The target is a nonstructural protein from Microviridae sp., possibly a single domain of it. Its binding site spans helices, strands and nearby loops, mixing hydrophobic side chains with charged and polar ones.

Target sequence: MQKVICSVRDITANVYSNPFTSQNVQTAMRDFAHACRDEASQLFKNPEDFQLFQLGTFDDDLGVIVGSEPKLVANATQFSLSKGE

Starting antibody Fv: VH: DVQLQESGPSLVKPSQTLSLTCSVTGDSVDYLLSSWIRKFPGNRLEYMGYVLIEDYKNYNPSLKSRISITRDTSKNQYYLDLNSVTTEDTATYYCANLLYGYWGQGTLVTVSA VL: DIVLTQSPATLSVTPGNSVSLSCRASQSVSSYLHWYQQKSHESPRLLIKYASTRDSGIPSRFRGRGRGTRFRLSINSVETEDFGMYFCQQDYTRTPTFGGGTKLEIK

This is the structural model for those sequences.
Amino acid sequence: MQKVICSVRDITANVYSNPFTSQNVQTAMRDFAHACRDEASQLFKNPEDFQLFQLGTFDDDLGVIVGSEPKLVANATQFSLSKGE
Amino acid sequence: DVQLQESGPSLVKPSQTLSLTCSVTGDSVDYLLSSWIRKFPGNRLEYMGYVLIEDYKNYNPSLKSRISITRDTSKNQYYLDLNSVTTEDTATYYCANLLYGYWGQGTLVTVSA
Amino acid sequence: DIVLTQSPATLSVTPGNSVSLSCRASQSVSSYLHWYQQKSHESPRLLIKYASTRDSGIPSRFRGRGRGTRFRLSINSVETEDFGMYFCQQDYTRTPTFGGGTKLEIK
């Protein structure tokens, strides 16, 4: 019933993405990790610019959003390959 | 509050496997960045490796042939196995989360005949 | 691997004076540079994250600055509890590395 509300922060642009819901933090992190490995994504191309945050929760029975201070969940660099030249 | 605590033997013989456990409270090892760091005599810190969600793993290349980091989400623990140890592996071993700066108290492991 | 070089290796100071510790990276780490304090028989304590942000509960006398390859930790009006080891650490890459440390000791 309660979902997490997450966003991807672009450090260089100093903005958070449009928020999105996930069933839980684990699902959000899994999807983020897969995006970090997608060669077409900016998370793959520029992992140092992106972070996954949790912003709050959403109760899909009550239609209630509860916000919180943004909590860092992961850096995109955690899922990238080492930058070897 | 998240707490990390190392446990395991304080003395290991050369050529054996060093096995340590990190017990975690206050968060889940299922998605918490779960790292091992060691500090040698002389105060040099060395990152050893981590495990993360979906068994994403990263090992220090200098240890890659000898190290294994695993976890058990049902016990909320993660583990270090370091094979074929020598006296040069004598160090204080820490479990840590470097994303948030959480460290265990450390455990001294001496490798000696 | 990214090499972090800290200087000086040892810094002697009289309490009440101010000091500055240096950390230099072999290549840019952007702002993914963090500072730890470690006293004898204690675990490392995070002081500064992401170059300049103090961790919760860290006194304002600790200040970090820098970006790219050059970073400094300043301690204004050093107190007796500040003596110990200071390490920089980067996580710009998947393989974090630590500096060799600066020992801050009483003069």
């Amino acid at each position: 019933m309660q979902k997490v509300i997450c966003s991807v922060r672009d450090i260089t642009a100093n903005v958070y993405s449009n928020p999105f819901t996930s069933q839980n933090v684990q699902t959000a992190m899994r999807d983020f990790a897969h995006a970090c490995r997608d060669e077409a994504s900016q998370l793959f191309k520029n992992p140092e610019d992106f972070q996954l945050f949790q912003l709050g929760t959403f109760d899909d029975d009550l239609g209630v959003i509860v916000g919180s201070e943004p909590k860092l969940v992961a850096n995109a660099t955690q899922f990238s390959l080492s930058k070897g030249e | 509050d998240v707490q990390l605590q190392e446990s395991g033997p304080s003395l290991v013989k050369p050529s054996q496997t060093l096995s340590l456990t990190c017990s975690v409270t206050g968060d889940s090892v299922d998605y918490l960045l779960s790292s091992w760091i060691r500090k040698f005599p002389g105060n040099r810190l060395e990152y050893m490796g981590y495990v993360l969600i979906e068994d994403y793993k990263n090992y220090n290349p200098s240890l890659k042939s000898r190290i294994s980091i695993t976890r058990d989400t049902s016990k909320n623990q993660y583990y270090l196995d370091l094979n074929s140890v020598t006296t040069e592996d004598t160090a204080t071993y820490y479990c840590a989360n470097l994303l948030y700066g959480y460290w265990g108290q450390g455990t001294l492991v001496t490798v000696s005949a | 691997d990214i090499v972090l070089t800290q200087s000086p290796a040892t810094l002697s100071v009289t309490p009440g004076n101010s000091v500055s510790l240096s950390c230099r990276a072999s290549q840019s780490v952007s702002s993914y540079l963090h500072w730890y304090q470690q006293k004898s028989h204690e675990s490392p304590r995070l002081l500064i994250k992401y170059a300049s942000t103090r961790d919760s509960g860290i006194p304002s006398r600790f200040r970090g600055r820098g970006r790219g390859t050059r970073f400094r930790l300043s301690i204004n009006s050093v107190e007796t509890e500040d003596f110990g080891m200071y390490f920089c650490q980067q996580d710009y890459t998947r393989t974090p590395t630590f500096g060799g440390g600066t020992k801050l000791e009483i003069k």

All structures and binding effects here are computed; none come from experiment. Numbering runs sequentially along each chain rather than following an antibody scheme. Antibody residues are labelled heavy or light, and all others belong to the target.

In the starting design, which is the first lead, CDR-H1 and CDR-H2 lie against the target's helical stretch from Val25 to Arg37, with CDR-H2 also reaching Gln78 and Phe79. CDR-H3 meets target Leu72, and the light chain touches Glu48, Asn75, Ser80 and Leu81. Each mutant is made from the current lead and compared with it.

## Mutant 1: heavy I53R

Heavy I53R, in CDR-H2, is predicted to weaken binding greatly. Heavy Ile53 sits against target Gln26, Met29, Arg30 and Phe79, whereas the mutant cannot be placed on the target reliably. A positive charge beside Arg30, in a partly hydrophobic spot, is a likely cause.

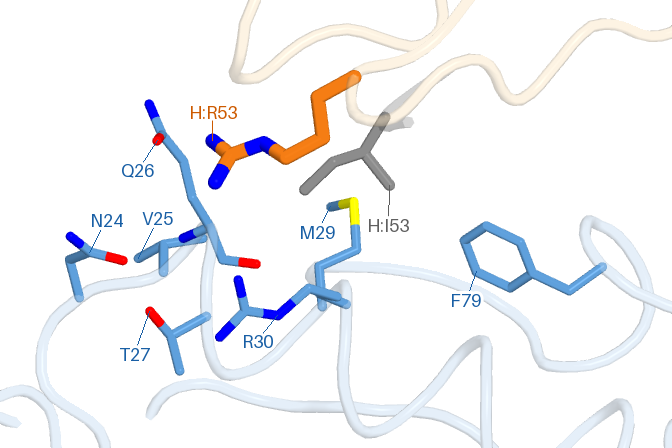
Heavy I53R laid onto the earlier pose near target Gln26, Met29, Arg30 and Phe79, with the old side chain gray, the new one orange and target residues blue. Here and below, any dashes link polar atoms that lie close in one sampled model; a bond that most other predictions lack is treated as absent in the text.

## Mutant 2: heavy L52M

Heavy L52M, also in CDR-H2, is expected to hurt. Methionine keeps the leucine's contact with target Phe79, and heavy Leu33 gains one with Gln78. These contacts do not explain the loss, though the more flexible methionine may cost more to hold in place.

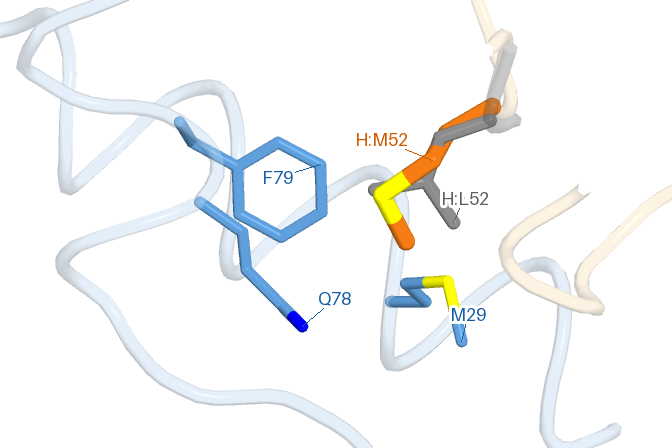
Heavy L52M with target Met29, Gln78 and Phe79.

## Mutant 3: heavy L99E

With heavy L99E in CDR-H3, the antibody is expected to be a much weaker binder. Heavy Leu99 rests on target Leu72, and with glutamate no dependable binding mode emerges. Replacing a leucine pairing with a carboxylate probably both removes hydrophobic contact and pulls a charge away from water.

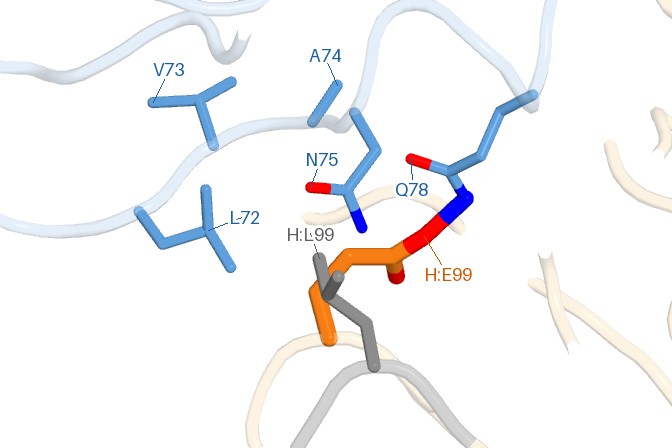
Heavy L99E with target Leu72, Val73, Ala74, Asn75 and Gln78.

## Mutant 4: heavy Y31R

The CDR-H1 mutation heavy Y31R is predicted to weaken binding. The tyrosine covers target Val25, Gln26 and Met29, but the arginine meets Gln78 instead, with the antibody in a different pose. A charged side chain seems a poor substitute for a ring on that largely nonpolar patch.

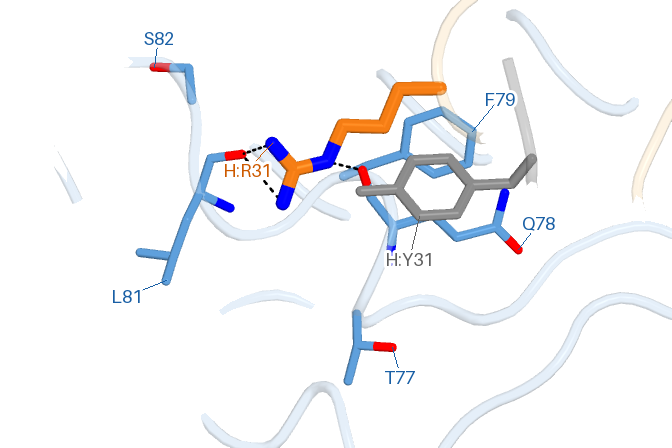
Heavy Y31R near target Thr77, Gln78 and Phe79, with the old binder laid onto the new pose.

## Mutant 5: heavy Y56N

Heavy Y56N, in CDR-H2, is expected to hurt badly. The tyrosine spans target Ala33, Arg37 and Phe79, while the asparagine mutant has no trustworthy modelled pose. A short polar amide presumably cannot cover the surface that the ring does.

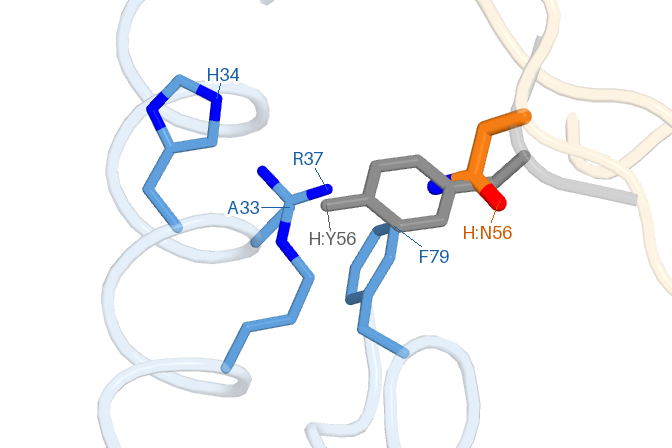
Heavy Y56N laid onto the earlier pose, with target Ala33, His34, Arg37 and Phe79.

## Mutant 6: heavy I53F

Heavy I53F is predicted to strengthen binding, and it becomes the current lead. Where isoleucine touches target Gln26, Met29, Arg30 and Phe79, phenylalanine concentrates on Arg30. An aromatic face can pair well with arginine's flat, positive guanidinium group, which may account for the gain. It comes despite light Arg94 moving close to the similarly charged target Arg37.

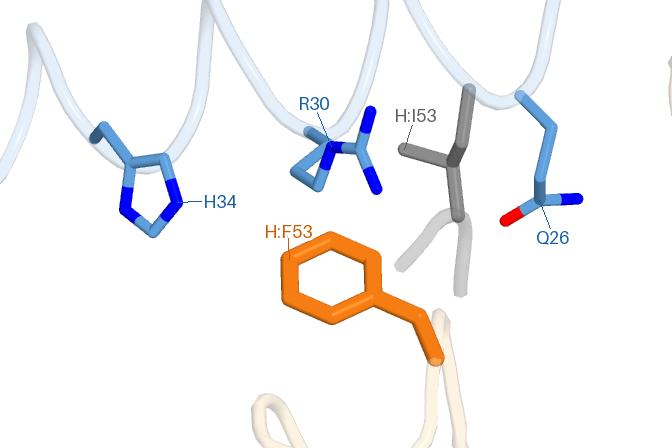
Heavy I53F near target Gln26, Arg30 and His34, with the old binder laid onto the new pose.

## Mutant 7: heavy L52F

Heavy L52F is expected to give a weaker binder. In the current lead, heavy Leu52 touches target Met29 and Phe79, and the ring adds Ala74 and Gln78. Heavy Tyr31, Phe53 and Glu54 also gain contacts. However, heavy Asp27 loses its salt bridge to target Lys71, heavy Leu99 leaves Val73, and light Tyr32 leaves Thr77. The extra bulk may be gaining local contact at the expense of the wider fit.

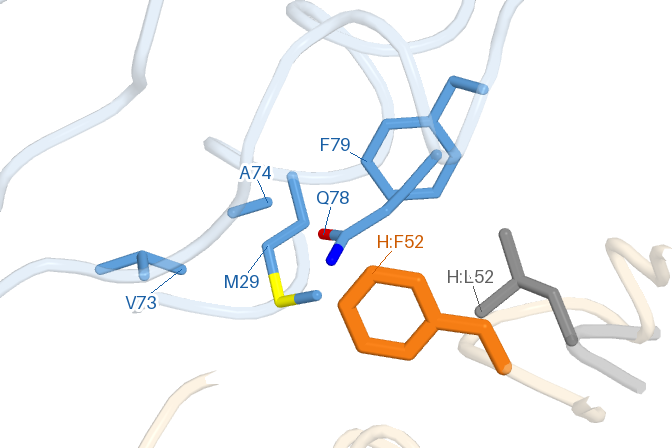
Heavy L52F near target Met29, Ala74, Gln78 and Phe79, with the old binder laid onto the new pose.

## Mutant 8: heavy F53Q

Binding is predicted to weaken sharply with heavy F53Q. The ring that lies against target Arg30 is gone, and the mutant's placement becomes uncertain. Since neutral glutamine fares poorly as well as arginine, charge repulsion cannot be the whole story here: the position appears to need a hydrophobic surface.

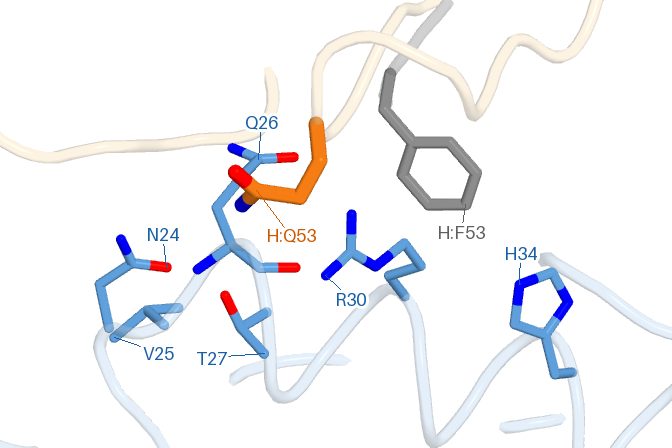
Heavy F53Q laid onto the earlier pose, with target Val25, Gln26, Arg30 and His34.

## Mutant 9: heavy L33Q

In CDR-H1, heavy L33Q is expected to hurt. The leucine only grazes target Gln78 and Phe79. Glutamine forms a hydrogen bond to Gln78, and heavy Asp30 gains one to target Gln26. These bonds may not repay the cost of stripping water from an amide near Phe79.

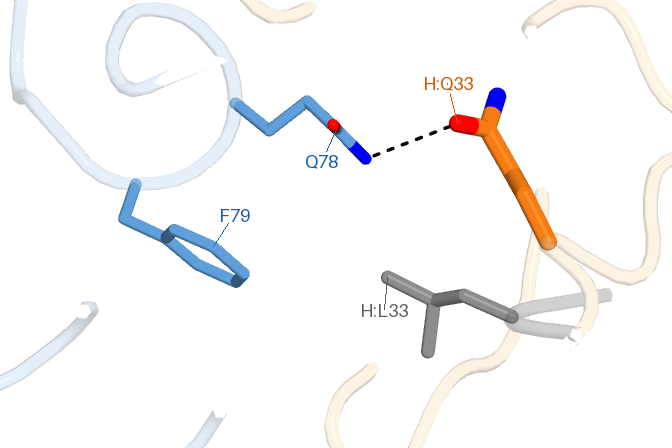
Heavy L33Q with target Gln78 and Phe79.

## Mutant 10: light Y32H

Light Y32H, in CDR-L1, is predicted to weaken binding. Histidine keeps the tyrosine's contact with target Glu48 and the hydrogen bond to its backbone, but no longer reaches Asn75 or Thr77. Light Arg94 also loses touch with target Gln78, while heavy Tyr31 picks up Val73. The larger ring's coverage seems to matter beyond the hydrogen bond.

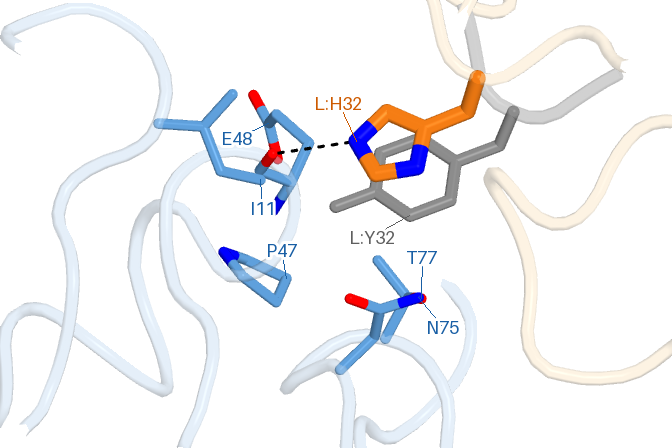
Light Y32H with target Pro47, Glu48, Asn75 and Thr77.

## Mutant 11: heavy S28E

Heavy S28E, in CDR-H1, is expected to help and is carried forward alongside heavy I53F. The serine has no consistent target contact, and the glutamate merely brushes Gln26. The larger change is next door, where heavy Val29 settles against target Val25, Lys71 and Val73. Meanwhile heavy Tyr31 leaves Val25, and heavy Asp27 loses its salt bridge to Lys71. The benefit is probably indirect, through a repositioned loop.

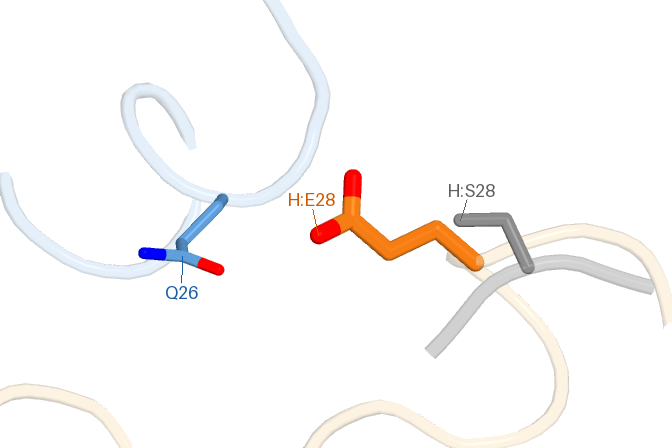
Heavy S28E with target Gln26.

## Mutant 12: heavy Y56F

With heavy Y56F, the antibody is expected to be a stronger binder, so this mutation joins the current lead. Phenylalanine touches target Ala33, Arg37 and Phe79 just as tyrosine does. Heavy Tyr50 gains contact with Phe79, and light Arg94 gives up Gln78 while forming a hydrogen bond to the Ser80 backbone. Taken with the asparagine result, this suggests that the ring is what counts and the hydroxyl is a burden.

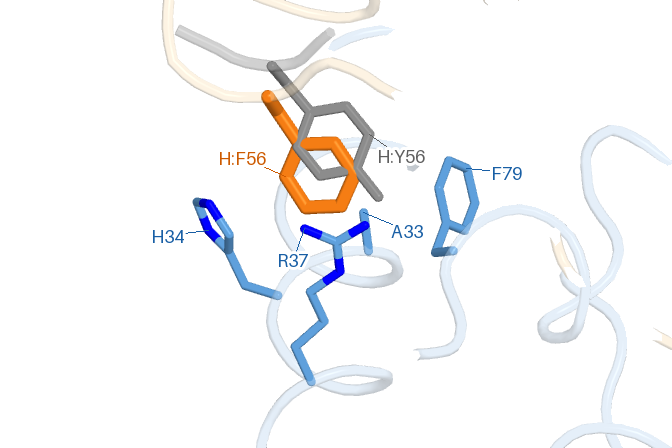
Heavy Y56F with target Ala33, His34, Arg37 and Phe79.

## Mutant 13: heavy L52F

On this newer background, heavy L52F is predicted to weaken binding. The leucine now touches only target Met29, and the ring extends to Arg30 and Phe79. In exchange, heavy Val29 leaves target Val25 and Lys71, and heavy Asp30 loses the salt bridge it makes with Lys71 in the current lead. As before, added bulk appears to unsettle contacts elsewhere.

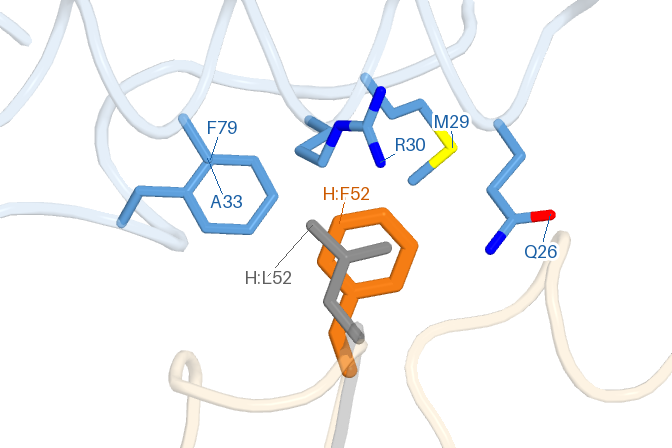
Heavy L52F with target Met29, Arg30 and Phe79.

## Mutant 14: heavy L52R

Heavy L52R is expected to make a far weaker binder. Arginine keeps the contact with target Met29 and adds a hydrogen bond to Gln26, as does the backbone of heavy Asp30. The salt bridge to target Lys71 passes from heavy Asp30 to heavy Glu28, and heavy Val29 comes off Val25 and Lys71. A long, charged side chain between Met29 and Phe79, close to Arg30, probably costs more than the new bonds return.

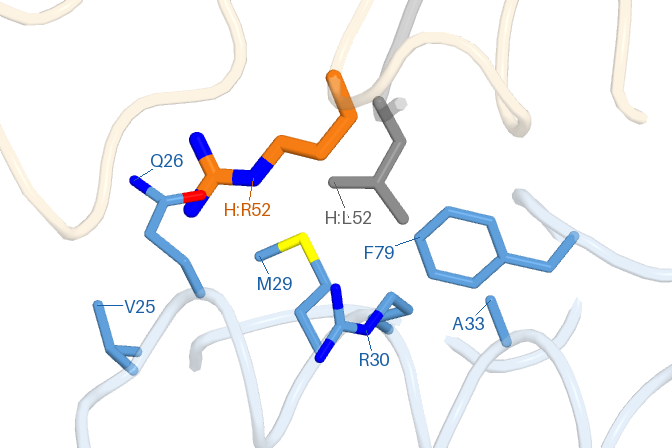
Heavy L52R with target Gln26, Met29, Arg30 and Phe79.

## Mutant 15: heavy V29I

The CDR-H1 mutation heavy V29I is expected to hurt. Valine nestles against target Val25, Lys71 and Val73, but isoleucine holds no lasting contact. Heavy Asp30 loses its salt bridge to Lys71, and heavy Leu32 leaves Gln26 and Met29, while heavy Tyr31 gains Val25 and heavy Leu33 gains Gln78. Even a small increase in size seems to rearrange the loop.

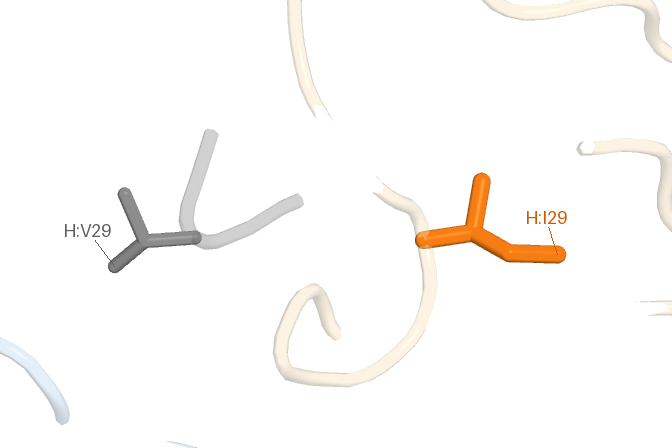
Heavy V29I, with the old binder laid onto the new pose and no target residue close enough to draw.

## Mutant 16: heavy F53Y

Heavy F53Y is predicted to leave binding about the same, so the current lead keeps phenylalanine. Either ring lies against target Arg30. This fits the idea that the aromatic face does the work, with a hydroxyl neither useful nor costly here.

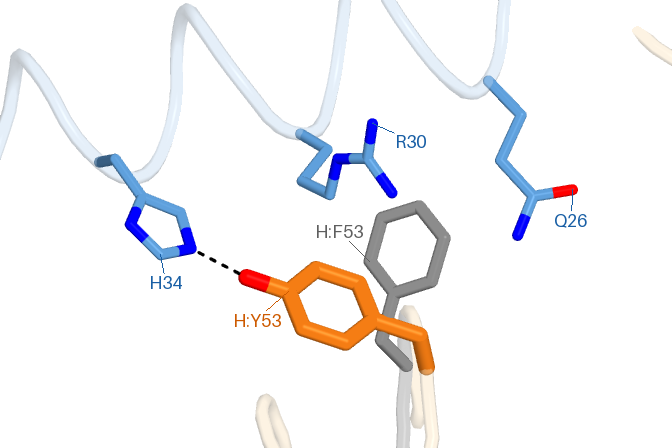
Heavy F53Y with target Gln26, Arg30 and His34.

## Mutant 17: heavy V29W

Heavy V29W is expected to make little difference to binding and is not carried forward. Tryptophan gives up the valine's contacts with target Val25, Lys71 and Val73, and heavy Asp30 and Leu32 lose the same contacts as with isoleucine. However, heavy Glu28 forms a salt bridge with Lys71, the heavy Asp30 backbone hydrogen-bonds to Gln26, and heavy Tyr31 returns to Val25. Those polar contacts may compensate in a way the isoleucine mutant lacks; size alone does not explain the difference.

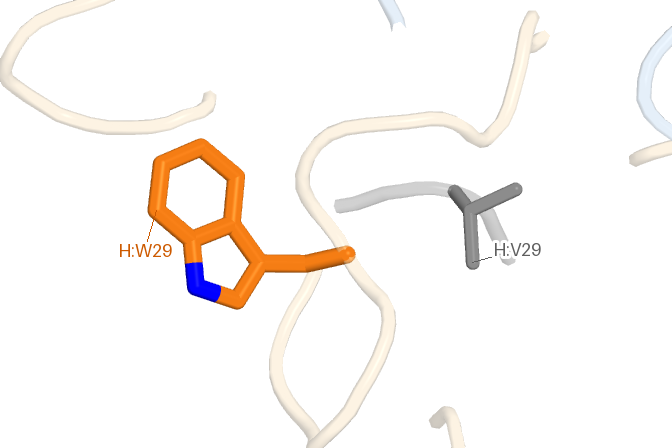
Heavy V29W, with the old binder laid onto the new pose and no target residue near enough to show.

## The final design

The best design overall is heavy S28E+I53F+Y56F. It is expected to be a much stronger binder than the starting antibody, and its interface is modelled with confidence.

Final sequence: VH: DVQLQESGPSLVKPSQTLSLTCSVTGDEVDYLLSSWIRKFPGNRLEYMGYVLFEDFKNYNPSLKSRISITRDTSKNQYYLDLNSVTTEDTATYYCANLLYGYWGQGTLVTVSA VL: DIVLTQSPATLSVTPGNSVSLSCRASQSVSSYLHWYQQKSHESPRLLIKYASTRDSGIPSRFRGRGRGTRFRLSINSVETEDFGMYFCQQDYTRTPTFGGGTKLEIK

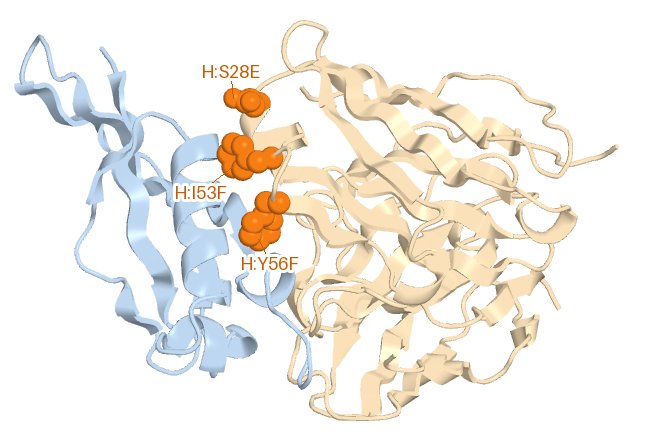
The whole final complex, with the target pale blue, the antibody pale orange and the side chains that differ from the start as orange spheres.

## What this target wants

The predictions favor aromatic rings along the target's arginine-bearing helix: phenylalanine or tyrosine at heavy 53 against Arg30, and phenylalanine at heavy 56 across Ala33, Arg37 and Phe79. They favor leucine over each alternative tried at heavy 33 and 52, around target Met29 and Phe79, and at heavy 99, against Leu72 and Val73. Tyrosine is preferred to histidine at light 32, where it covers target Glu48, Asn75 and Thr77.

In CDR-H1, the predictions favor glutamate at heavy 28, apparently for its effect on the loop. In that arrangement heavy Val29 and Leu32 cover target Val25 and its neighbors, and heavy Asp30 pairs with Lys71, although tryptophan at heavy 29 does about as well with a different set of contacts.

Other modelled anchors remain untested by mutation. Heavy Tyr50 and Tyr100 hydrogen-bond to the target backbone at Gln78 and Leu72, respectively. Heavy framework Arg71 bonds to target Gln26, light Tyr50 to Asn75, and the light Asp91 backbone to Thr77. Light Arg94 bonds to the backbone at Thr77 and Ser80 and pairs with Glu85, despite lying near Arg37.

The predictions argue against charges or polar amides in place of the hydrophobic contacts, most strongly at heavy 52, 53, 56 and 99, and against extra bulk at heavy 52. An added hydrogen bond or a wider local contact is not enough on its own: it needs weighing against what the rest of the interface gives up.